A minibinder on a helical face of glutamyl-tRNA amidotransferase

The surface that this binder covers on bacterial glutamyl-tRNA amidotransferase is almost entirely helical. Methionine, alanine and valine side chains lie exposed among lysines, arginines, a glutamine and an aspartate, and a loop adds one more arginine. All structures and binding changes described here are computed from modelled interfaces, and none is measured.

The target sequence, which may be a single domain of the enzyme, is: MSDSALKDRIQTAVKEAMRSGDRSRLGVLRLITAAMKQHEVDQRTDLTDDDVIALLSKMVKQRHESIEQYRAASRDDLAEKEEYELTVLQEFLPQPLTDDEVGELIDQAIAESGAESIRDMGKVMGLLKPRLQGRADMGKASAQLKARLNG

The starting binder, 93 residues long, is: MKEARDFIAQLNNLQRELDRAAEAGDAEGIRRAGRKWSAINRDFHRRYEELKAKAKREGNAHLFRYLALEIFDLLDYLEDIIEFILEKAEANQ

Predicted complex (target, then binder):
Amino acid sequence: MSDSALKDRIQTAVKEAMRSGDRSRLGVLRLITAAMKQHEVDQRTDLTDDDVIALLSKMVKQRHESIEQYRAASRDDLAEKEEYELTVLQEFLPQPLTDDEVGELIDQAIAESGAESIRDMGKVMGLLKPRLQGRADMGKASAQLKARLNG
Amino acid sequence: MKEARDFIAQLNNLQRELDRAAEAGDAEGIRRAGRKWSAINRDFHRRYEELKAKAKREGNAHLFRYLALEIFDLLDYLEDIIEFILEKAEANQ
């Protein structure tokens, strides 16, 4: 039995893509399952939903970085391939939080941590990461937190 | 790194063997491929940490990461195909 319903959902999607002959989708899904397997072997544990979300979020971040590089090099053809991969990856991530929802979570984390200044930023970010991962841009959230701590 | 490439070669050979058995309707050939898959899977998992450490000592940690992902991809994909073919064959008995 898997510790992750999300892992199970991804594995089911692989079988469906294989049966339907959707080669482009299958290719992206296989990248995900290979990365999940490598994580399980390296950590010697089964994946949780939080582990899968973290893995997918890292893959999404890497695609955004590649898109920026390809666009800067005028390789829109490669950027478009990366954008397709993003659409598949994002299917398995939770609904993104609105800016208002991110702000509320930041305020809650400040209150919970007792943070008073930018020196406390690491403490607050530690509380925020599990709540925002997969649902918000952590760099943008970090900037919002810094602004609130009068940084 | 030769060891990781040897696993990839074994899995590519197994895929070709599986394709031939599936085209021929050779159910015993499919089951043989499944047993070979199991042996390769067990061997790779048993040796994973050794190969990872060896690659790191040789300055090839990044390349090993890539090759290991390919091996995991092939292992998972071939397992799904073998399972699908055998389930279909059993349903038709």

The binder's third helix supplies most of the starting interface, lying across the target from K15, M18 and R19, past R30, to A34, K37, Q38 and V41. Its second helix meets target V41, D42 and the loop residue R44. Mutations are always in the binder, and each variant is compared with the baseline, meaning the best design up to that point.

The first variant carries I81Y, at a third-helix position where isoleucine rests against target M18. If I81Y is tested, it should come out far ahead of the starting design. The tyrosine also lies on M18, and two of its neighbours gain contacts, binder D80 with target K15 and binder F84 with M18. This suggests that tyrosine helps seat the whole end of the helix. I81Y enters the baseline.

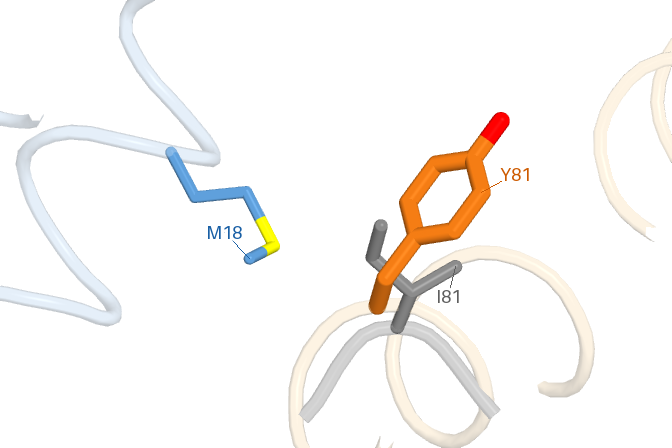
I81Y is shown beside target M18, with the old side chain in gray, the new one in orange and the target residue in blue. Only one of the repeated predictions is pictured each time, with dashes for its possible hydrogen bonds; the description keeps to bonds found in a majority of the models.

E83L puts leucine in place of a third-helix glutamate that forms a salt bridge with target K15. The mutation is expected to weaken binding greatly. Leucine finds no lasting partner, and binder D80 loses its contact with target M18. The charge pair probably holds this stretch of helix in place, which an uncharged side chain cannot do in the same way. The baseline keeps E83.

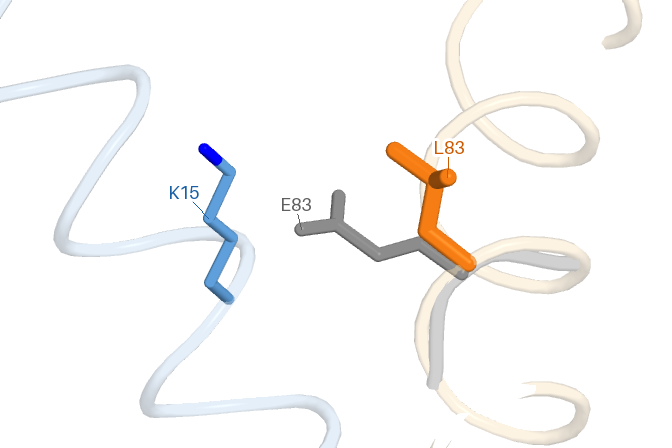
E83L is shown with target K15.

Near the other end of the third helix, R65M replaces an arginine linked to target Q38 by a backbone hydrogen bond. It yields a binder predicted to grip the target far less firmly than the baseline. The variant cannot be placed on the target with confidence, so its contacts are unknown. Methionine has much of arginine's length but neither its charge nor its side-chain hydrogen-bond donors, and either could matter near target Q38 and D42. R65 stays.

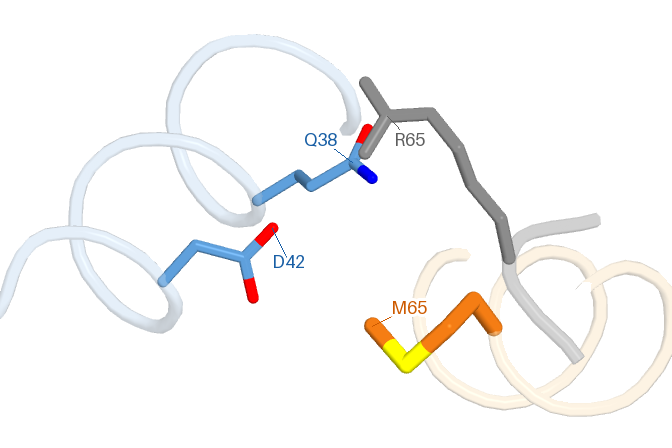
R65M is shown with target Q38 and D42.

On the second helix, K52H changes a lysine that makes a salt bridge with target D42. In a test, this variant should fall far behind the baseline. No reliable bound arrangement emerges. Histidine is shorter than lysine and mostly uncharged at neutral pH, so loss of the salt bridge is a plausible cause. The lysine is retained.

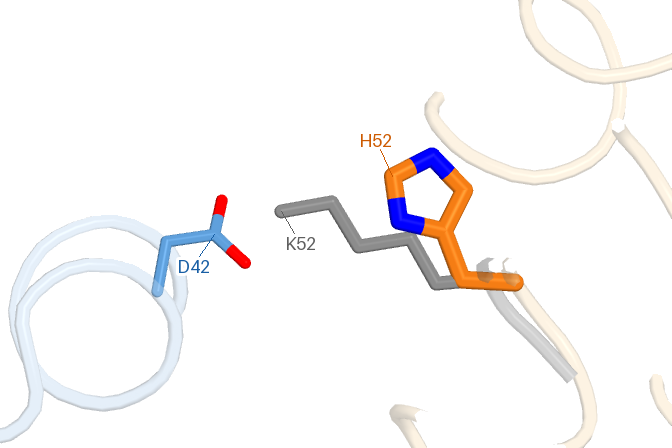
K52H is laid onto the earlier design's pose, next to target D42.

R65I returns to the arginine with the backbone hydrogen bond to target Q38, this time substituting a branched hydrocarbon. Binding is expected to be much weaker, and the position of the binder on the target becomes uncertain. Like methionine, isoleucine presumably offers little to this polar part of the surface. The baseline is unchanged.

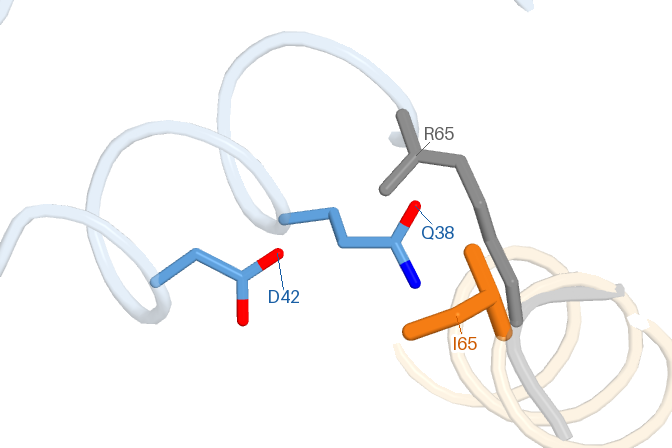
R65I is laid onto the earlier design's pose, with target Q38 and D42 drawn.

Y81F removes only the hydroxyl from the tyrosine lying on target M18. The resulting binder is predicted to hold the target far less firmly, and it has no dependable docked structure. An aromatic ring alone therefore seems insufficient here. The hydroxyl may help orient the ring or suit a partly exposed edge, but the baseline shows no hydrogen bond from it to the target, so the contacts leave the effect unexplained. Y81 is kept.

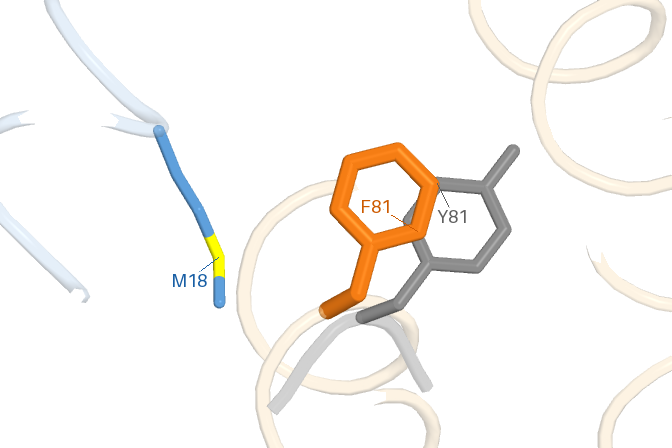
Y81F is shown with target M18.

D80E lengthens by one methylene a third-helix aspartate that sits against target K15 and M18. If tested, it should finish well behind the baseline, by a large margin. How the variant would bind is left unresolved. Since the charge is the same, the likely difficulty is fit, with the longer side chain poorly accommodated where the helices approach each other. D80 remains.

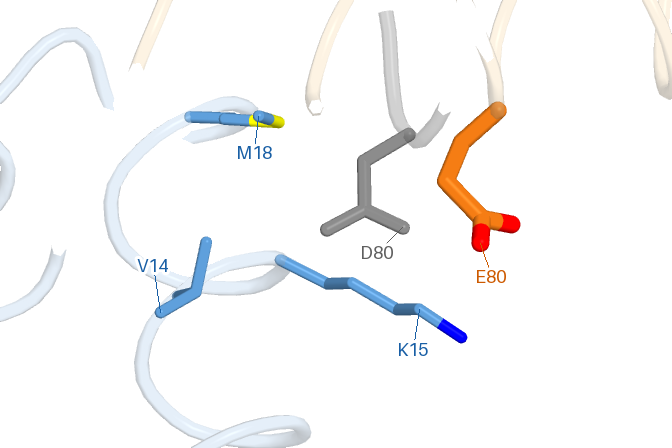
D80E is shown among target V14, K15 and M18.

E49D shortens a second-helix glutamate that, in the baseline, lies close to the like charge of target D42. This mutation is expected to improve binding. The aspartate forms a salt bridge with target R44, a pairing the glutamate had in the starting design, and the close approach to D42 is gone. The shorter side chain seems to put its charge where it meets more attraction and less repulsion. E49D joins I81Y in the baseline.

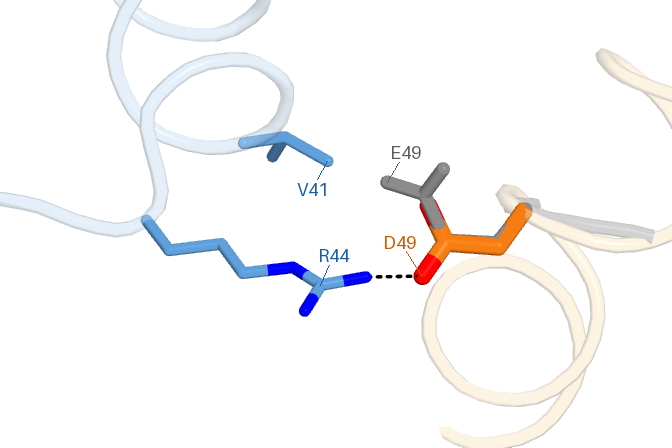
E49D is shown with target V41 and R44.

K52F exchanges the lysine paired with target D42 for an aromatic residue. It gives a binder whose predicted grip is far looser than the baseline's, with no trustworthy placement on the target. Phenylalanine cannot form a salt bridge, and together with the histidine result this points to a need for positive charge within reach of D42. K52 stays.

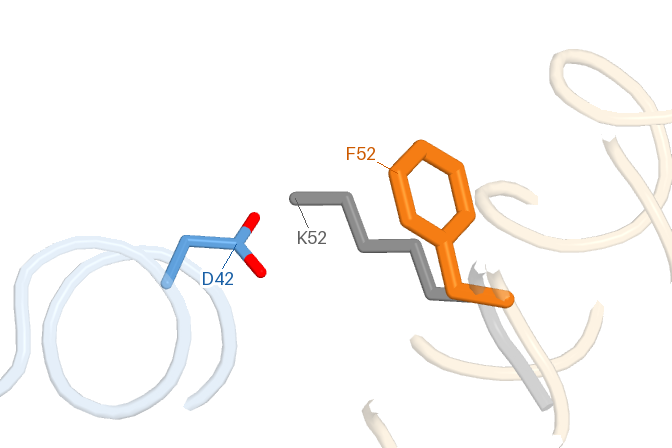
K52F is laid onto the earlier design's pose, beside target D42.

A68N introduces an amide at a third-helix alanine that only grazes target Q38. Put to the test, it should come out behind the baseline. Asparagine makes no more than the same glancing contact, although binder F72 gains a contact with target A34. The contacts do not account for the decline, which may reflect asparagine's lower tendency to form a helix. The alanine is retained.

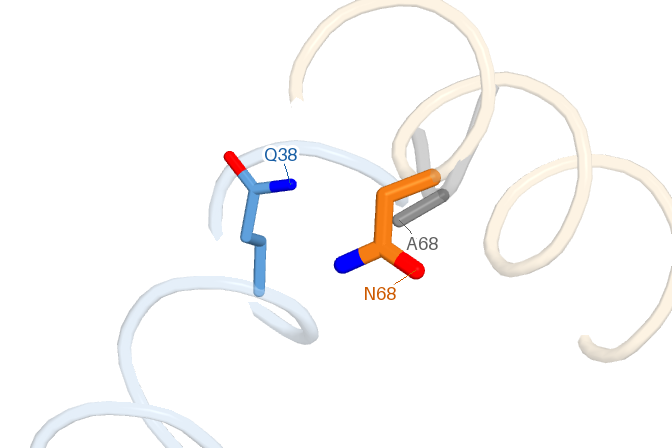
A68N is shown with target Q38.

At the next position, L69G removes a leucine side chain that covers target A34 and Q38. A large loss of binding is expected. Glycine just brushes A34, binder Y48 no longer presses against target D42, and binder R65 loses its backbone hydrogen bond with Q38. New contacts appear further along, a salt bridge from binder D76 to target K37 and packing of binder Y77 against target L26, but they do not compensate. The binder probably shifts without the leucine's support, and glycine may also loosen the helix. L69 is kept.

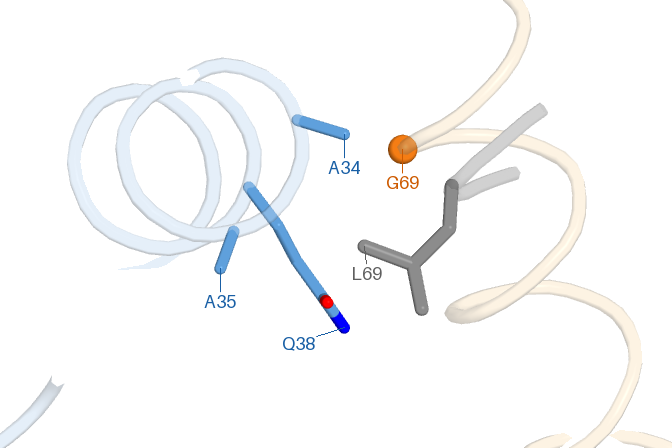
L69G is shown with target A34, A35 and Q38.

E87D shortens a glutamate, late in the third helix, that forms a salt bridge with target R19. It yields a binder predicted to grip about as firmly as the baseline. The aspartate has no persistent contact with the target, which suggests that this peripheral salt bridge contributes little, as is common for charge pairs exposed to water. With nothing gained, the baseline keeps E87.

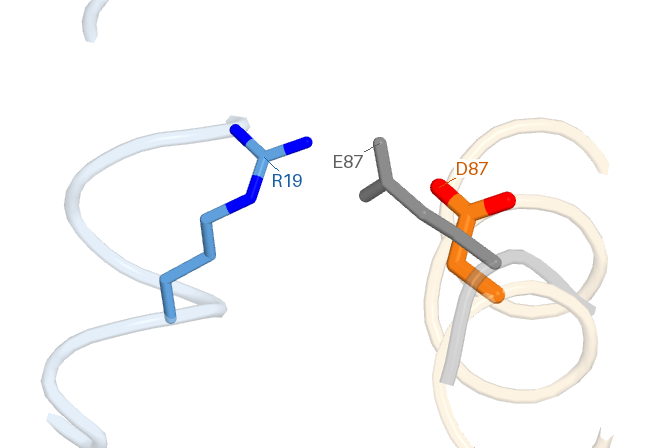
E87D is shown with target R19.

Y81W places a larger ring system where tyrosine meets target M18. If it is tested, it should come out roughly level with the baseline. Tryptophan preserves the contact with M18. Unlike phenylalanine and isoleucine, both tyrosine and tryptophan combine a broad aromatic face with a polar group, which may be what this position prefers. Tyrosine is carried forward.

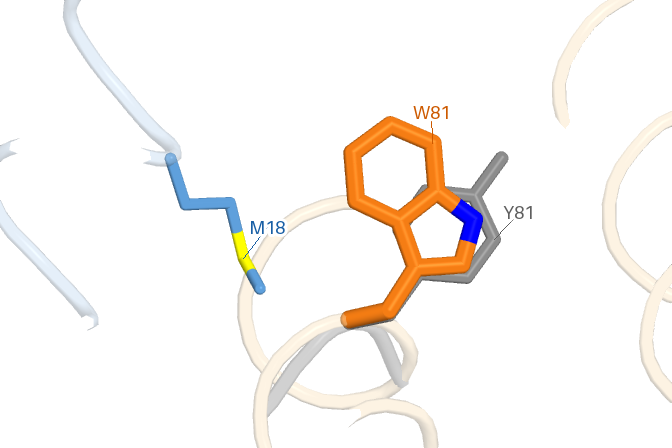
Y81W is shown with target M18.

R65E reverses the charge of an arginine that now lies against target Q38 as well as sharing the backbone hydrogen bond with it. The mutation is expected to weaken binding sharply. Glutamate keeps the hydrogen bond but loses the packing, so that bond alone is apparently not enough. A negative charge may also be unwelcome near target D42. With methionine and isoleucine faring poorly too, arginine's combination of reach and positive charge seems to be what counts, and R65 stays.

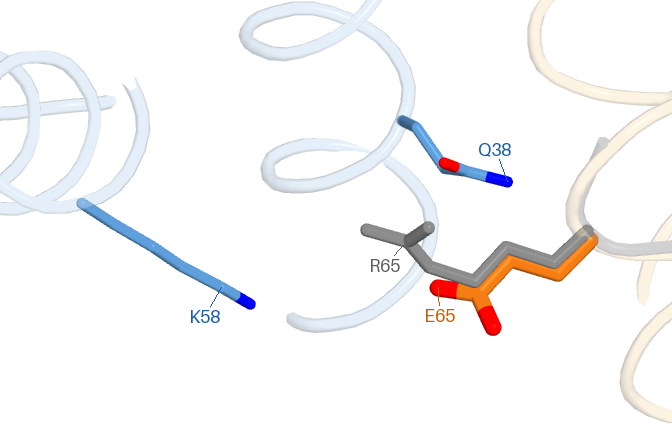
R65E is shown with target Q38 and K58.

In the middle of the third helix, F72H alters a phenylalanine nestled against target K37, Q38 and V41. The predicted hold on the target is far weaker than the baseline's, and no convincing complex is obtained. A smaller, more polar ring is probably a poor match for the valine and the hydrocarbon portions of the lysine and glutamine. F72 remains.

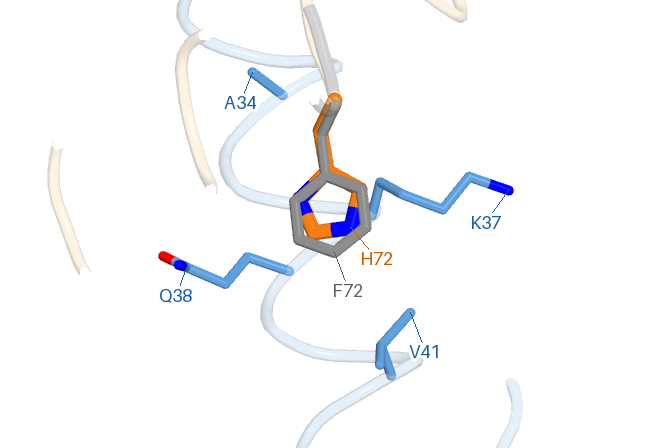
F72H is laid onto the earlier design's pose, among target A34, K37, Q38 and V41.

One helical turn along, D76L replaces an aspartate in only marginal contact with target T33 and K37. In a test, it should come out ahead of the baseline. Leucine settles against both residues, and binder F72 gains a contact with target A34. Although a nearby lysine might seem to call for an acid, the stem of K37 and the methyl group of T33 offer nonpolar surface that leucine probably covers better. D76L is added to the baseline.

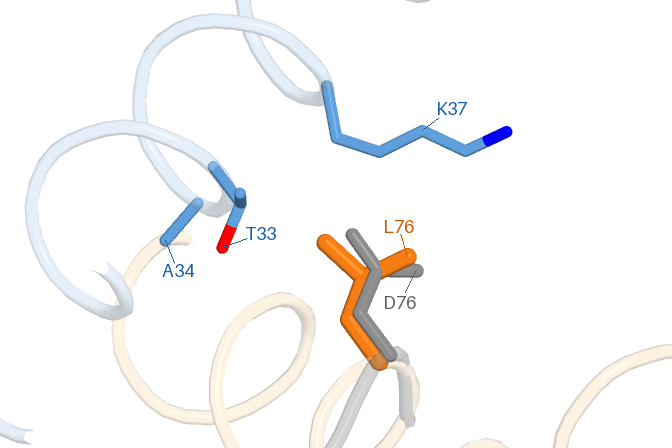
D76L is shown with target T33, A34 and K37.

Y77Q substitutes glutamine for a third-helix tyrosine that spans target M18 and R30. It is expected to reduce binding severely, and the modelled binder adopts no well-defined position. A flexible amide presumably cannot replace the broad ring as a surface for the methionine and arginine to lie against. Y77 is retained.

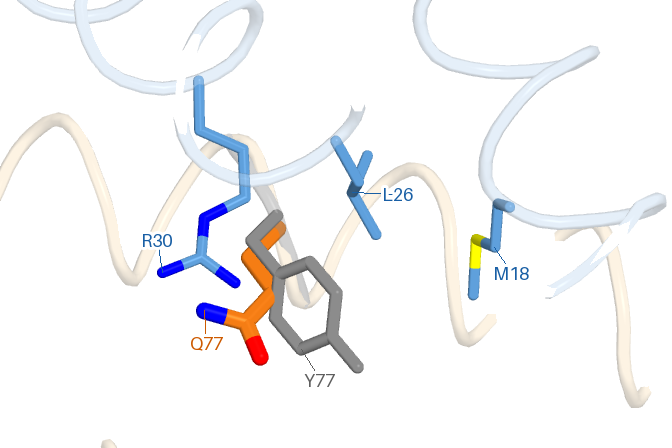
Y77Q is shown with target M18, L26 and R30.

The best design of the series carries E49D+D76L+I81Y. Its interface is modelled with confidence, and it is predicted to bind far better than the starting design.

Its sequence is: MKEARDFIAQLNNLQRELDRAAEAGDAEGIRRAGRKWSAINRDFHRRYDELKAKAKREGNAHLFRYLALEIFDLLLYLEDYIEFILEKAEANQ

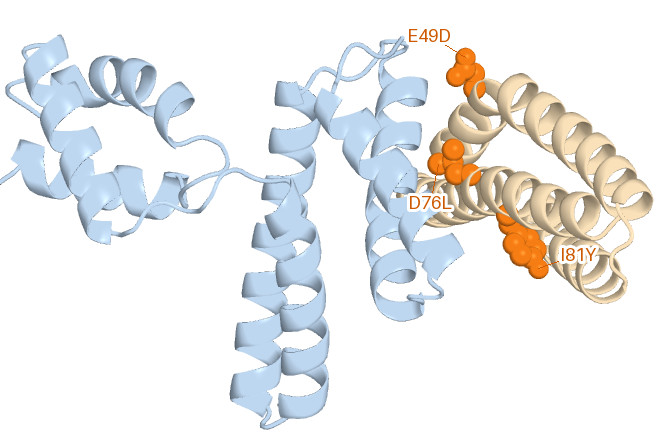
The whole final complex is shown with the target in pale blue, the binder in pale orange and the side chains of E49D+D76L+I81Y as orange spheres.

Against this target, the predictions favor a binder helix with a continuous run of bulky, largely nonpolar side chains. Leucine at binder position 69, phenylalanine at 72 and leucine at 76 cover the target from T33 to V41. Tyrosine at 77 spans target M18 and R30, and position 81 does best on M18 with an aromatic ring bearing a polar group, either tyrosine or tryptophan. Binder Y48, D73 and F84 also contact the target, but no variant probes their importance.

Around this core, the predictions favor well-placed charges. In the final model, binder K52 and R65 both pair with target D42, binder D49 with target R44, and binder E83 with target K15. Aspartate is preferred to glutamate at binder positions 49 and 80, while either serves at 87. The changes to avoid are removing the positive charges near target D42 or the acid paired with target K15, trading the rings at binder positions 72 and 77 for smaller polar groups, using phenylalanine at 81, and putting asparagine at 68 or glycine at 69.